# Designing a minibinder against a Brevibacillus NUDIX domain protein

The most distinctive residue at this site is a tyrosine on a target helix. Its broad aromatic ring sits among an arginine, a valine, an alanine and a leucine from the same helix. Beside it runs a strand rich in nonpolar residues, and two more arginines add positive charge at the edge. The target is a NUDIX domain-containing protein from Brevibacillus, a member of a family best known for hydrolysing nucleoside diphosphate derivatives.

Target sequence: MYAFSDDFGLPVQLTFDPDEYRLHPAGHVLILPFYDGKLLFTRHRSRGVELPGGKIEPGESSLAAAVREVYEETGAVLEGIERIGQYTLAGGQRKDIYIAKVLTYAATPSGSDVTETVLFDTIPRDIKSDGQFSRILRDDVYPRTLERALLHPFAAPSVRS

The tyrosine is Tyr71. Its helix neighbours are Leu63, Ala64, Val67 and Arg68, the strand includes Val77, Leu78, Glu79 and Ile81, and the edge arginines are Arg22 and Arg83.

The binder is a helical miniprotein of 93 residues.

Starting binder sequence: MSEKEEIQAALLFLLKEILKVLKKIAENADKMTPEEREKTLDEMDKLKKLFPIIMKFIDEDSPEELKKAFFDAFDLRVILPRILREEEEEEKQ

This is the structural model for those sequences.
């Protein structure tokens, strides 16, 4: 369990322990989709560069929401997806954190506020002062989550057959 | 067999039948006439409406075989309309 303040000075709690993140249902999801070892971002029309995510719909499981949201925002077809953590924002909003291995994606997803998908040659690590990134993403959740995600097999480059 | 296990078995059967249909479409995609392609896209639009319903019964604790069948069917349901529309665009030239 990590406890820190977000970019707005409000408390955040973050866990990667299954015994903790399975205890409380989330209302939202956040996905770290990896394509050939690179982290697949979205560019939101007004907010900037961020990661796929959104609200879990009534009657929808957290896993199903993660699959739906990453598809809607990136057009991604997944080889795998797995919950790795959960964080709680001030006010009690709770988000499940997923890692996904991407087979294909869309450069210009349609029907959303996402204008394009973005891959960086080197996965961005120090984004707090980088204005191209959405303010929502520029916190201590991202670097801690990225550090954990990079240990997961889904973050490895694809093996050429 | 518990009631939950019976529902999971029924869902697995349904997803396997959907997969058979989608794989047949994939095998014939480049051989379809424009009329066949349009009919197939209409049928896939109807099939697309089942996935939000099926999603309600799939979660992290579902059996691995069921989750795999779901992901395979979801993937083909996304990929095939893209392929069919690309074939249509090429033929309009």
């Amino acid at each position: 369990m990590y406890a820190f303040s977000d970019d707005f000075g409000l408390p955040v709690q973050l866990t990667f322990d299954p015994d903790e993140y399975r205890l409380h249902p989330a209302g939202h999801v956040l996905i770290l989709p990896f394509y050939d070892g690179k982290l697949l971002f979205t560019r939101h029309r007004s907010r900037g560069v961020e990661l796929p995510g959104g609200k879990i719909e009534p009657g929808e499981s957290s896993l199903a929401a993660a699959v739906r949201e990453v598809y809607e925002e990136t057009g991604a077809v997944l080889e795998g997806i797995e919950r790795i953590g959960q964080y709680t924002l001030a006010g009690g909003q709770r988000k499940d954190i997923y890692i996904a291995k991407v087979l294909t994606y869309a450069a210009t997803p349609s029907g959303s506020d996402v204008t394009e998908t973005v891959l960086f040659d080197t996965i961005p690590r120090d984004i707090k002062s980088d204005g191209q990134f959405s303010r929502i993403l520029r916190d201590d959740v991202y670097p801690r989550t990225l550090e954990r995600a990079l240990l997961h097999p889904f973050a490895a480059p694809s093996v050429r057959s | 067999m518990s009631e939950k296990e019976e529902i999971q078995a029924a869902l697995l059967f349904l997803l396997k039948e959907i997969l058979k249909v989608l794989k047949k479409i994939a095998e014939n995609a480049d051989k379809m006439t424009p009329e066949e392609r349009e009919k197939t896209l209409d049928e896939m639009d109807k099939l697309k409406k089942l996935f939000p319903i099926i999603m309600k019964f799939i979660d992290e604790d579902s059996p691995e075989e069921l989750k795999k069948a779901f992901f395979d069917a979801f993937d083909l349901r996304v990929i095939l309309p893209r392929i069919l529309r690309e074939e249509e665009e090429e033929e309009k030239q």

No binding arrangement could be modelled with confidence for this starting sequence. Structures and binding outcomes alike were computed here; none was measured in a laboratory.

1. The first step made one change, D75K, on the binder's third helix. The result was a better predicted binder, and Lys75 was carried forward. Asp75 had no reliable modelled contacts to compare, but Lys75 packed against the target's Val77 and Leu103. The long hydrocarbon part of lysine probably suited these nonpolar neighbours better than a short, charged aspartate.

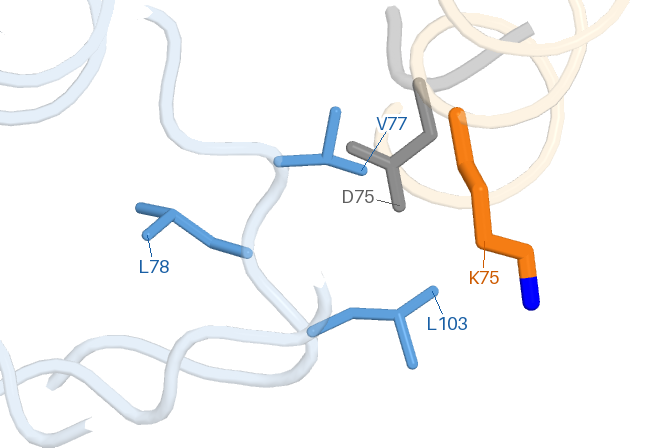
The D75K change, with the old side chain in gray, the new one in orange, and the target's Val77, Leu78 and Leu103 in blue. Here and below, any dashes link polar atoms that lie close in one sampled model; some don't hold up in repeat predictions, and the text doesn't count them.

2. Next came E60D + F74W + K75Y. Predicted affinity decreased sharply, so the parent sequence kept Glu60, Phe74 and Lys75. In that parent, Glu60, in a loop, formed salt bridges with the target's Arg22 and Arg83, Phe74 packed on Tyr71, and Lys75 lay against Val77 and Leu103. The variant gave no confident arrangement, so its contacts cannot show which change did the harm.

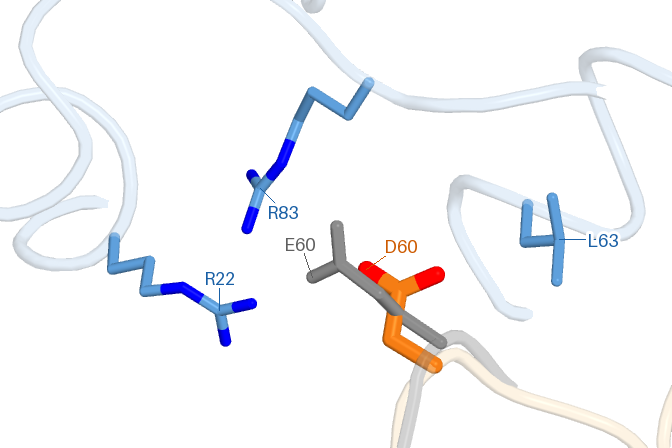
The E60D change, with the variant laid onto the earlier design's pose, near the target's Arg22, Leu63 and Arg83.

3. This step combined E38I + F71Y + V78T. It ranked far worse, and all three changes were dropped. Glu38 had made no steady contact with the target, while Phe71 had packed on Val67 and Ile81, and Val78 on Val77. None of the replacements could be placed reliably. One plausible factor is that tyrosine brought a polar hydroxyl to the nonpolar surroundings of position 71, but the changes were not separated.

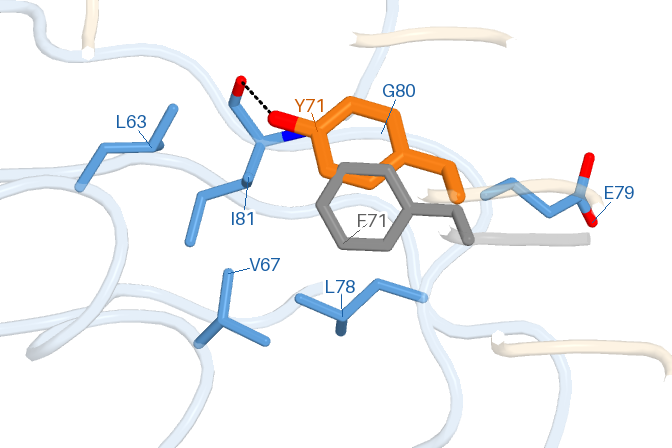
The F71Y change, shown with the target's Leu63, Val67, Leu78, Glu79, Gly80 and Ile81.

4. Two changes were made together, F57N + K75Y. Computed binding went up by a large margin, and both entered the parent sequence. Position 57 touched nothing steadily before or after. Tyr75 packed on the target's Tyr71, Val77 and Leu78, and its side chain hydrogen-bonded to the backbone of Leu78. The whole pose also shifted: Met55 moved off Leu63 and onto Glu60, with its backbone now hydrogen-bonded to Ser61, while Val78 lost its contact with Val77. Tyrosine's mix of aromatic ring and hydroxyl probably suited this spot, though F57N may have contributed.

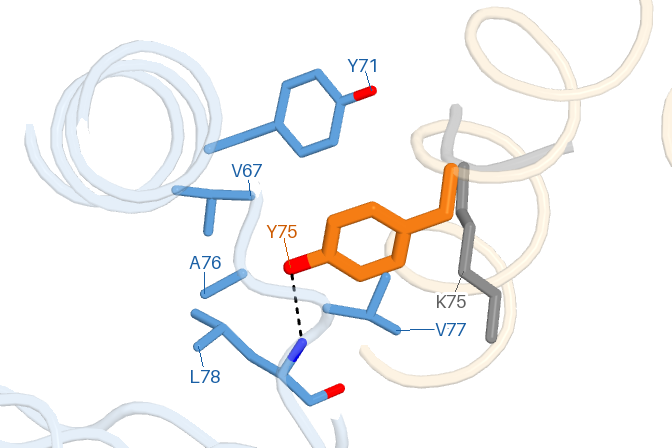
The K75Y change, with the old binder laid onto the new pose, near the target's Val67, Tyr71, Ala76, Val77 and Leu78.

5. A single change followed, I58V, in the loop after the binder's second helix. It was a far poorer predicted binder, so Ile58 stayed. The backbone of residue 58 kept its hydrogen bond to Ser61, but the side chain no longer packed on Ala64. Elsewhere, Lys67 gained a contact with Leu63 and Phe71 lost one with Gly80. Valine is smaller than isoleucine, which probably explains the lost contact with Ala64.

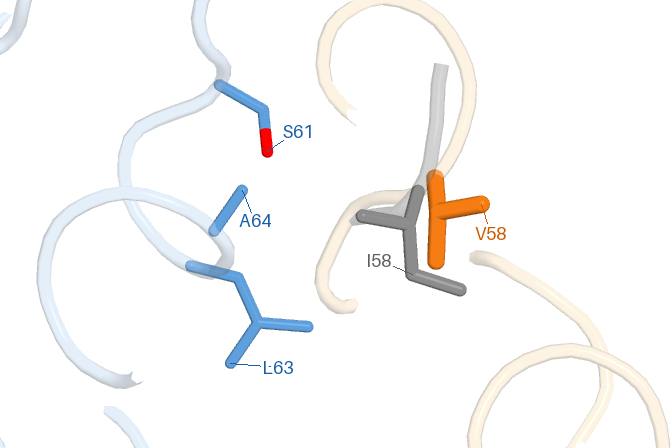
The I58V change, beside the target's Ser61, Leu63 and Ala64.

6. The next step was K49G, on the second helix. This change is expected to reduce affinity greatly, and it was not kept. Lys49 had no steady contact with the target, so the interface does not explain the loss. Glycine makes helices more flexible, and a less stable binder is a reasonable inference, especially as no confident arrangement was found.

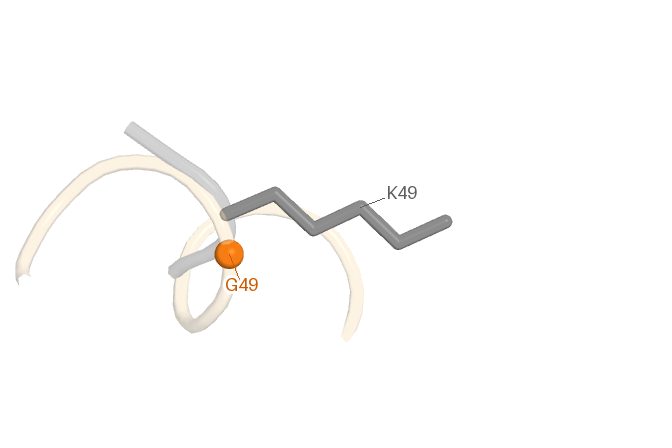
The K49G change, at a position with no target residue close enough to be drawn.

7. Four changes came together here: M55Q + D59Y + F71M + F74Y. The combination ranked far worse, and the parent sequence was unchanged. The binder settled in a different pose. Gln55 left Glu60, Ala64 and Ser61 for Tyr71 and the backbone of Gly75. Asp59 lost a marginal contact with Leu63. Met71 traded Val67, Gly80 and Ile81 for Tyr71, and Tyr74 kept Val67 but exchanged Arg68 and Tyr71 for Val77 and Leu78. Putting a polar glutamine where methionine had met Ala64 may have helped dislodge the binder, but no single change can be blamed.

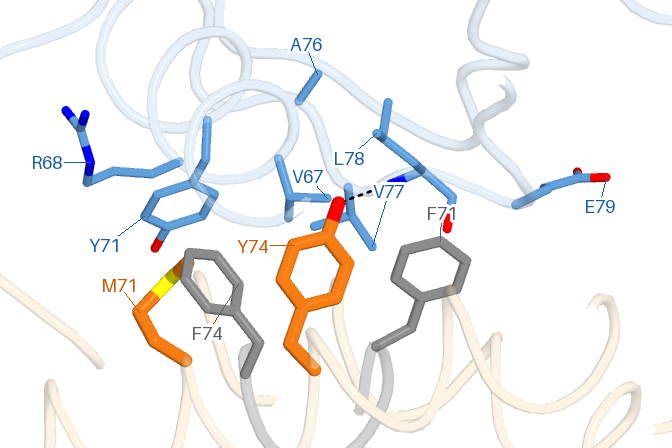
The F74Y and F71M changes, with the target's Val67, Arg68, Tyr71, Ala76, Val77, Leu78 and Glu79.

8. This step took in A9E + M44L + L50F, spread over the first two helices. Predicted affinity increased, and all three were carried forward. None of these positions touched the target steadily before or after. The contacts therefore do not explain the gain, and an effect on the binder's own fold is only a possibility.

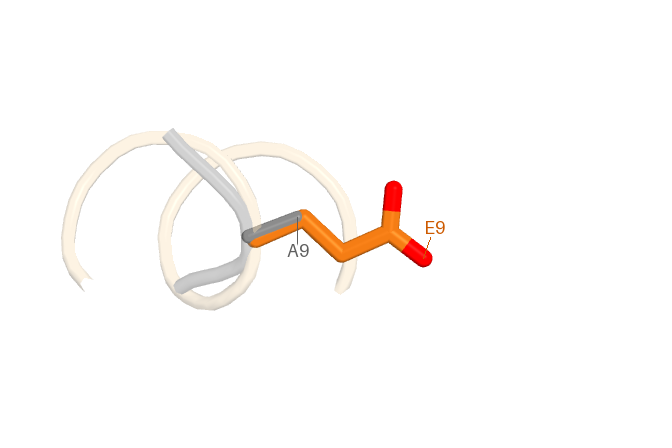
The A9E change, at a position with no target residue close enough to be drawn.

9. I58L + D59L + F71N + Y75K were then tried as a group. Computed binding went down steeply, and none was retained. The parent had Ile58 on Ala64, Phe71 against Glu79, Gly80 and Ile81, and Tyr75 against Tyr71, Val77 and Leu78. No replacement could be placed with confidence. Asparagine is polar and would be a poor match for Ile81, which may be part of the reason.

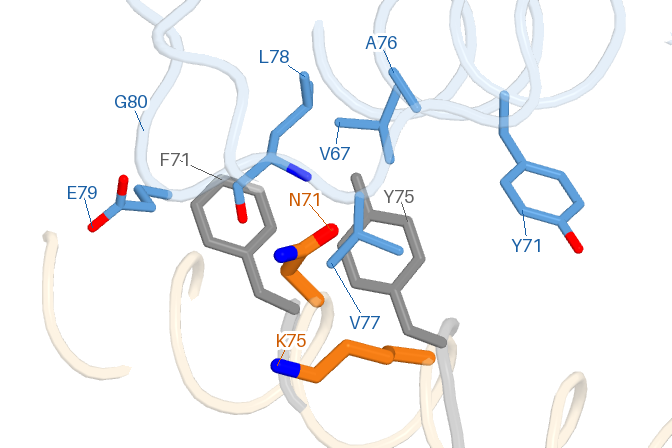
The Y75K and F71N changes, with the variant laid onto the earlier design's pose, near the target's Val67, Tyr71, Ala76, Val77, Leu78, Glu79 and Gly80.

10. The changes here were I58V + E60D + R77Y. The trio was a much poorer predicted binder, and the parent sequence stood. Val58 again kept the backbone hydrogen bond to Ser61 but lost Ala64. Asp60 held its salt bridge with Arg83 and gave up Arg22, while position 77 made no steady contact either way. The smaller valine is a likely contributor, since I58V had already done badly alone.

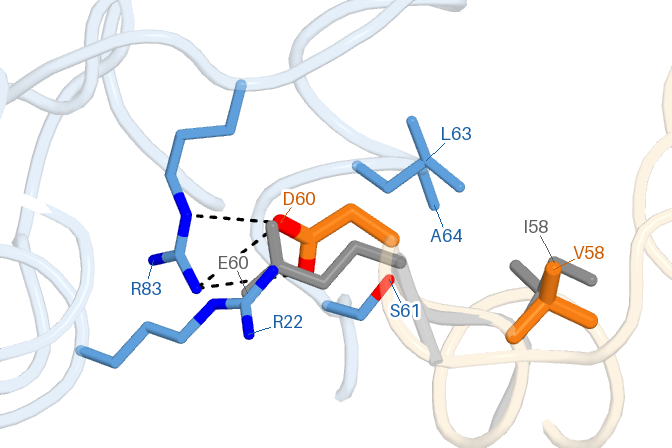
The E60D and I58V changes, near the target's Arg22, Ser61, Leu63, Ala64 and Arg83.

11. Another group was D59Y + E60W + F70V + F71H. It ranked far worse, leaving the parent sequence as it was. Glu60 had been paired with Arg22 and Arg83, Phe70 had packed on Val67, and Phe71 had covered Glu79, Gly80 and Ile81. The new side chains had no reliable placement. Tryptophan carries no negative charge to offer the two arginines, which may have counted against the group.

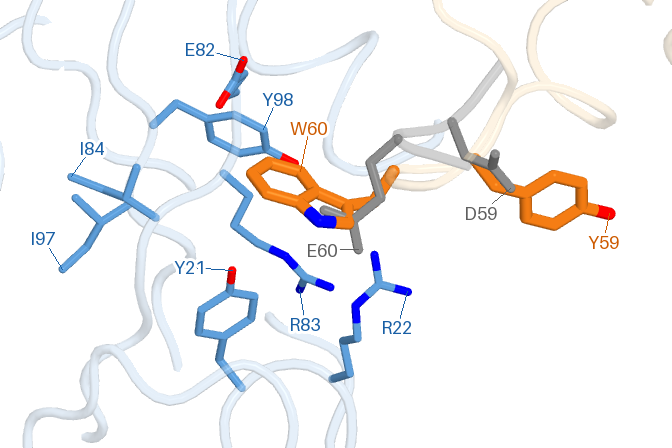
The E60W and D59Y changes, with the variant laid onto the earlier design's pose, near the target's Tyr21, Arg22, Glu82, Arg83, Ile84, Ile97 and Tyr98.

12. Then came E60D + E64P + F71A + V78N. This was a better predicted binder, and all four changes joined the parent sequence. The side chain of Asp60 hydrogen-bonded to the backbone of Arg83, replacing the salt bridges to Arg22 and Arg83. Ala71 rested on Leu78, Asn78 stayed on Tyr71, and Pro64 touched nothing steadily. Lys68 gained a hydrogen bond to the backbone of Leu78 and a contact with Glu79, while Tyr75 gave up Leu78 for Ala76. The smaller Ala71 may have made room for this rearrangement, but the gain belongs to the group.

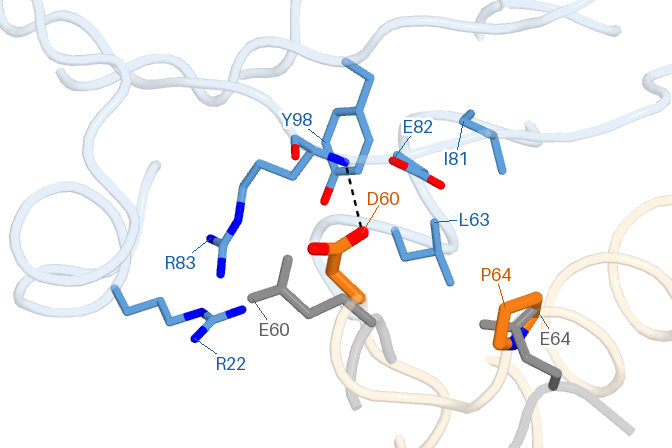
The E60D and E64P changes, near the target's Arg22, Leu63, Ile81, Glu82, Arg83 and Tyr98.

13. F74W + E90K followed. Predicted affinity was about the same, and the parent sequence was kept. Trp74 packed on Val67, Arg68 and Tyr71, just as Phe74 had, and position 90 stayed clear of the target. Arg82 gained a hydrogen bond to Ser110, and Tyr75 lost Ala76.

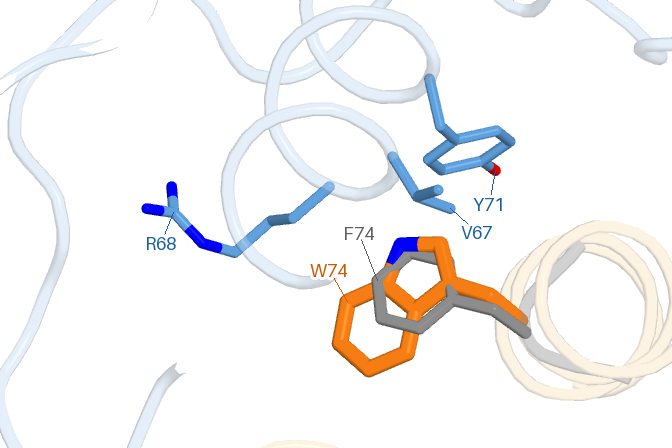
The F74W change, against the target's Val67, Arg68 and Tyr71.

14. F74W was next tested alone. Again the ranking barely moved, and Phe74 remained. Trp74 kept the same neighbours, Ala71 gained Val67, Arg82 again reached Ser110, and Tyr75 again lost Ala76. Both side chains are large and aromatic, which probably explains why they were interchangeable here.

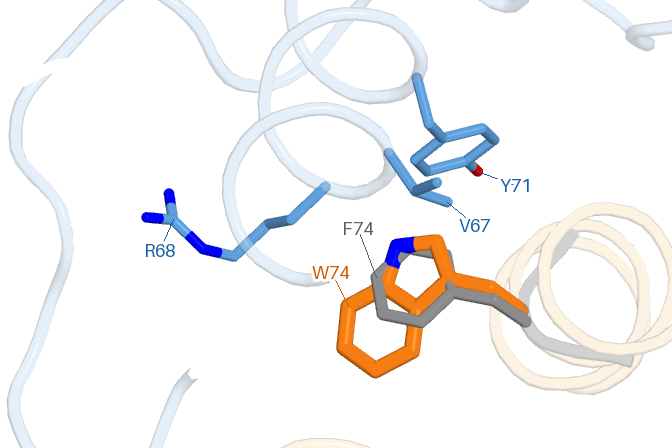
The F74W change made alone, against the target's Val67, Arg68 and Tyr71.

15. The pair M55Y + N78E came next. It is expected to reduce affinity greatly, and neither change was adopted. Tyr55 kept Ala64 and a backbone hydrogen bond to Ser61, but lost Glu60 and the bond between its backbone and that of Ser61. Glu78 still packed on Tyr71. New contacts, including a salt bridge from Asp60 to Arg22, did not rescue the prediction. Tyrosine is bulkier and more polar than methionine, a possible reason for the poorer fit.

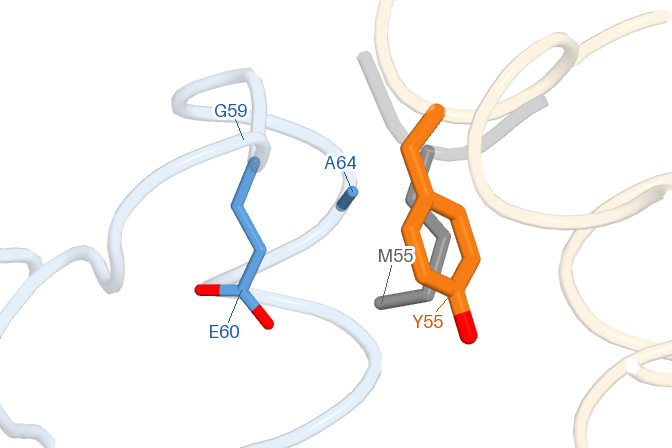
The M55Y change, near the target's Gly59, Glu60 and Ala64.

16. The step K56E + F70I + F74Y was a far poorer predicted binder, and the parent sequence was retained. Lys56 had only grazed Gly59 and Ser61, but Phe70 had packed on Ala64 and Val67, and Phe74 on Val67, Arg68 and Tyr71. No confident arrangement emerged. Isoleucine lacks phenylalanine's aromatic ring, so poorer cover at position 70 is one possible cause.

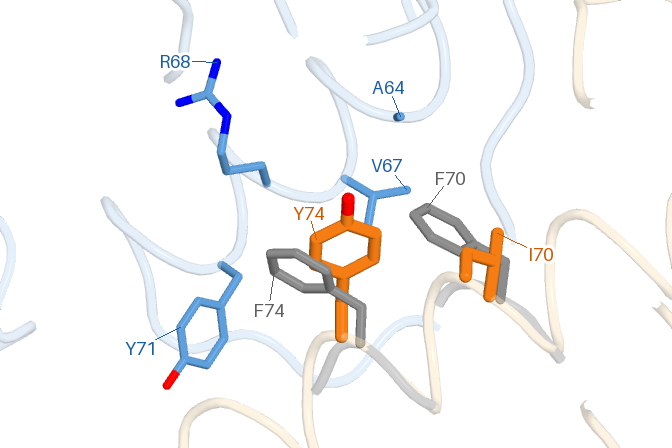
The F74Y and F70I changes, with the variant laid onto the earlier design's pose, near the target's Ala64, Val67, Arg68 and Tyr71.

The best design overall was the one reached at step 12, and it ranked far better than the starting sequence.

Final binder sequence: MSEKEEIQEALLFLLKEILKVLKKIAENADKMTPEEREKTLDELDKLKKFFPIIMKNIDDDSPPELKKAFADAFYLRNILPRILREEEEEEKQ

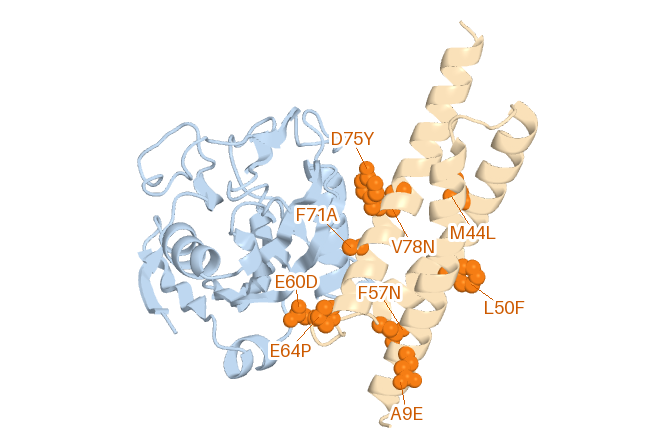
The whole final complex, with the target in pale blue, the binder in pale orange, and the side chains that differ from the start as orange spheres.

What does this target want from a binder? The predictions favor large aromatic side chains facing the Tyr71 helix. Phe70 covers Ala64 and Val67, and position 74 accepts phenylalanine or tryptophan; tyrosine there appeared only in failed groups. At position 75, tyrosine reaches Tyr71, Ala76 and Val77. Lysine helped there early on, but going back to it failed within a larger group.

Nonpolar side chains of the right size suit the target's Ser61 region. Ile58 is the clearest case, because shortening it to valine was harmful alone. Met55 also looks worth keeping, though its glutamine and tyrosine replacements were tested only alongside other changes.

Near the arginines, negative charge is favored: Asp60 meets Arg83 and Asp61 forms a salt bridge with Arg22. Aspartate at position 60 did appear in both failed and successful groups, so its own effect is unsettled. Position 71 can be small, as alanine, when its partners allow it, and Asn78 can sit against Tyr71.

The predictions advise against glycine at helix position 49, even though it lies away from the target. They also give reason for caution about polar replacements at position 55 and about losing the aromatic ring at position 70.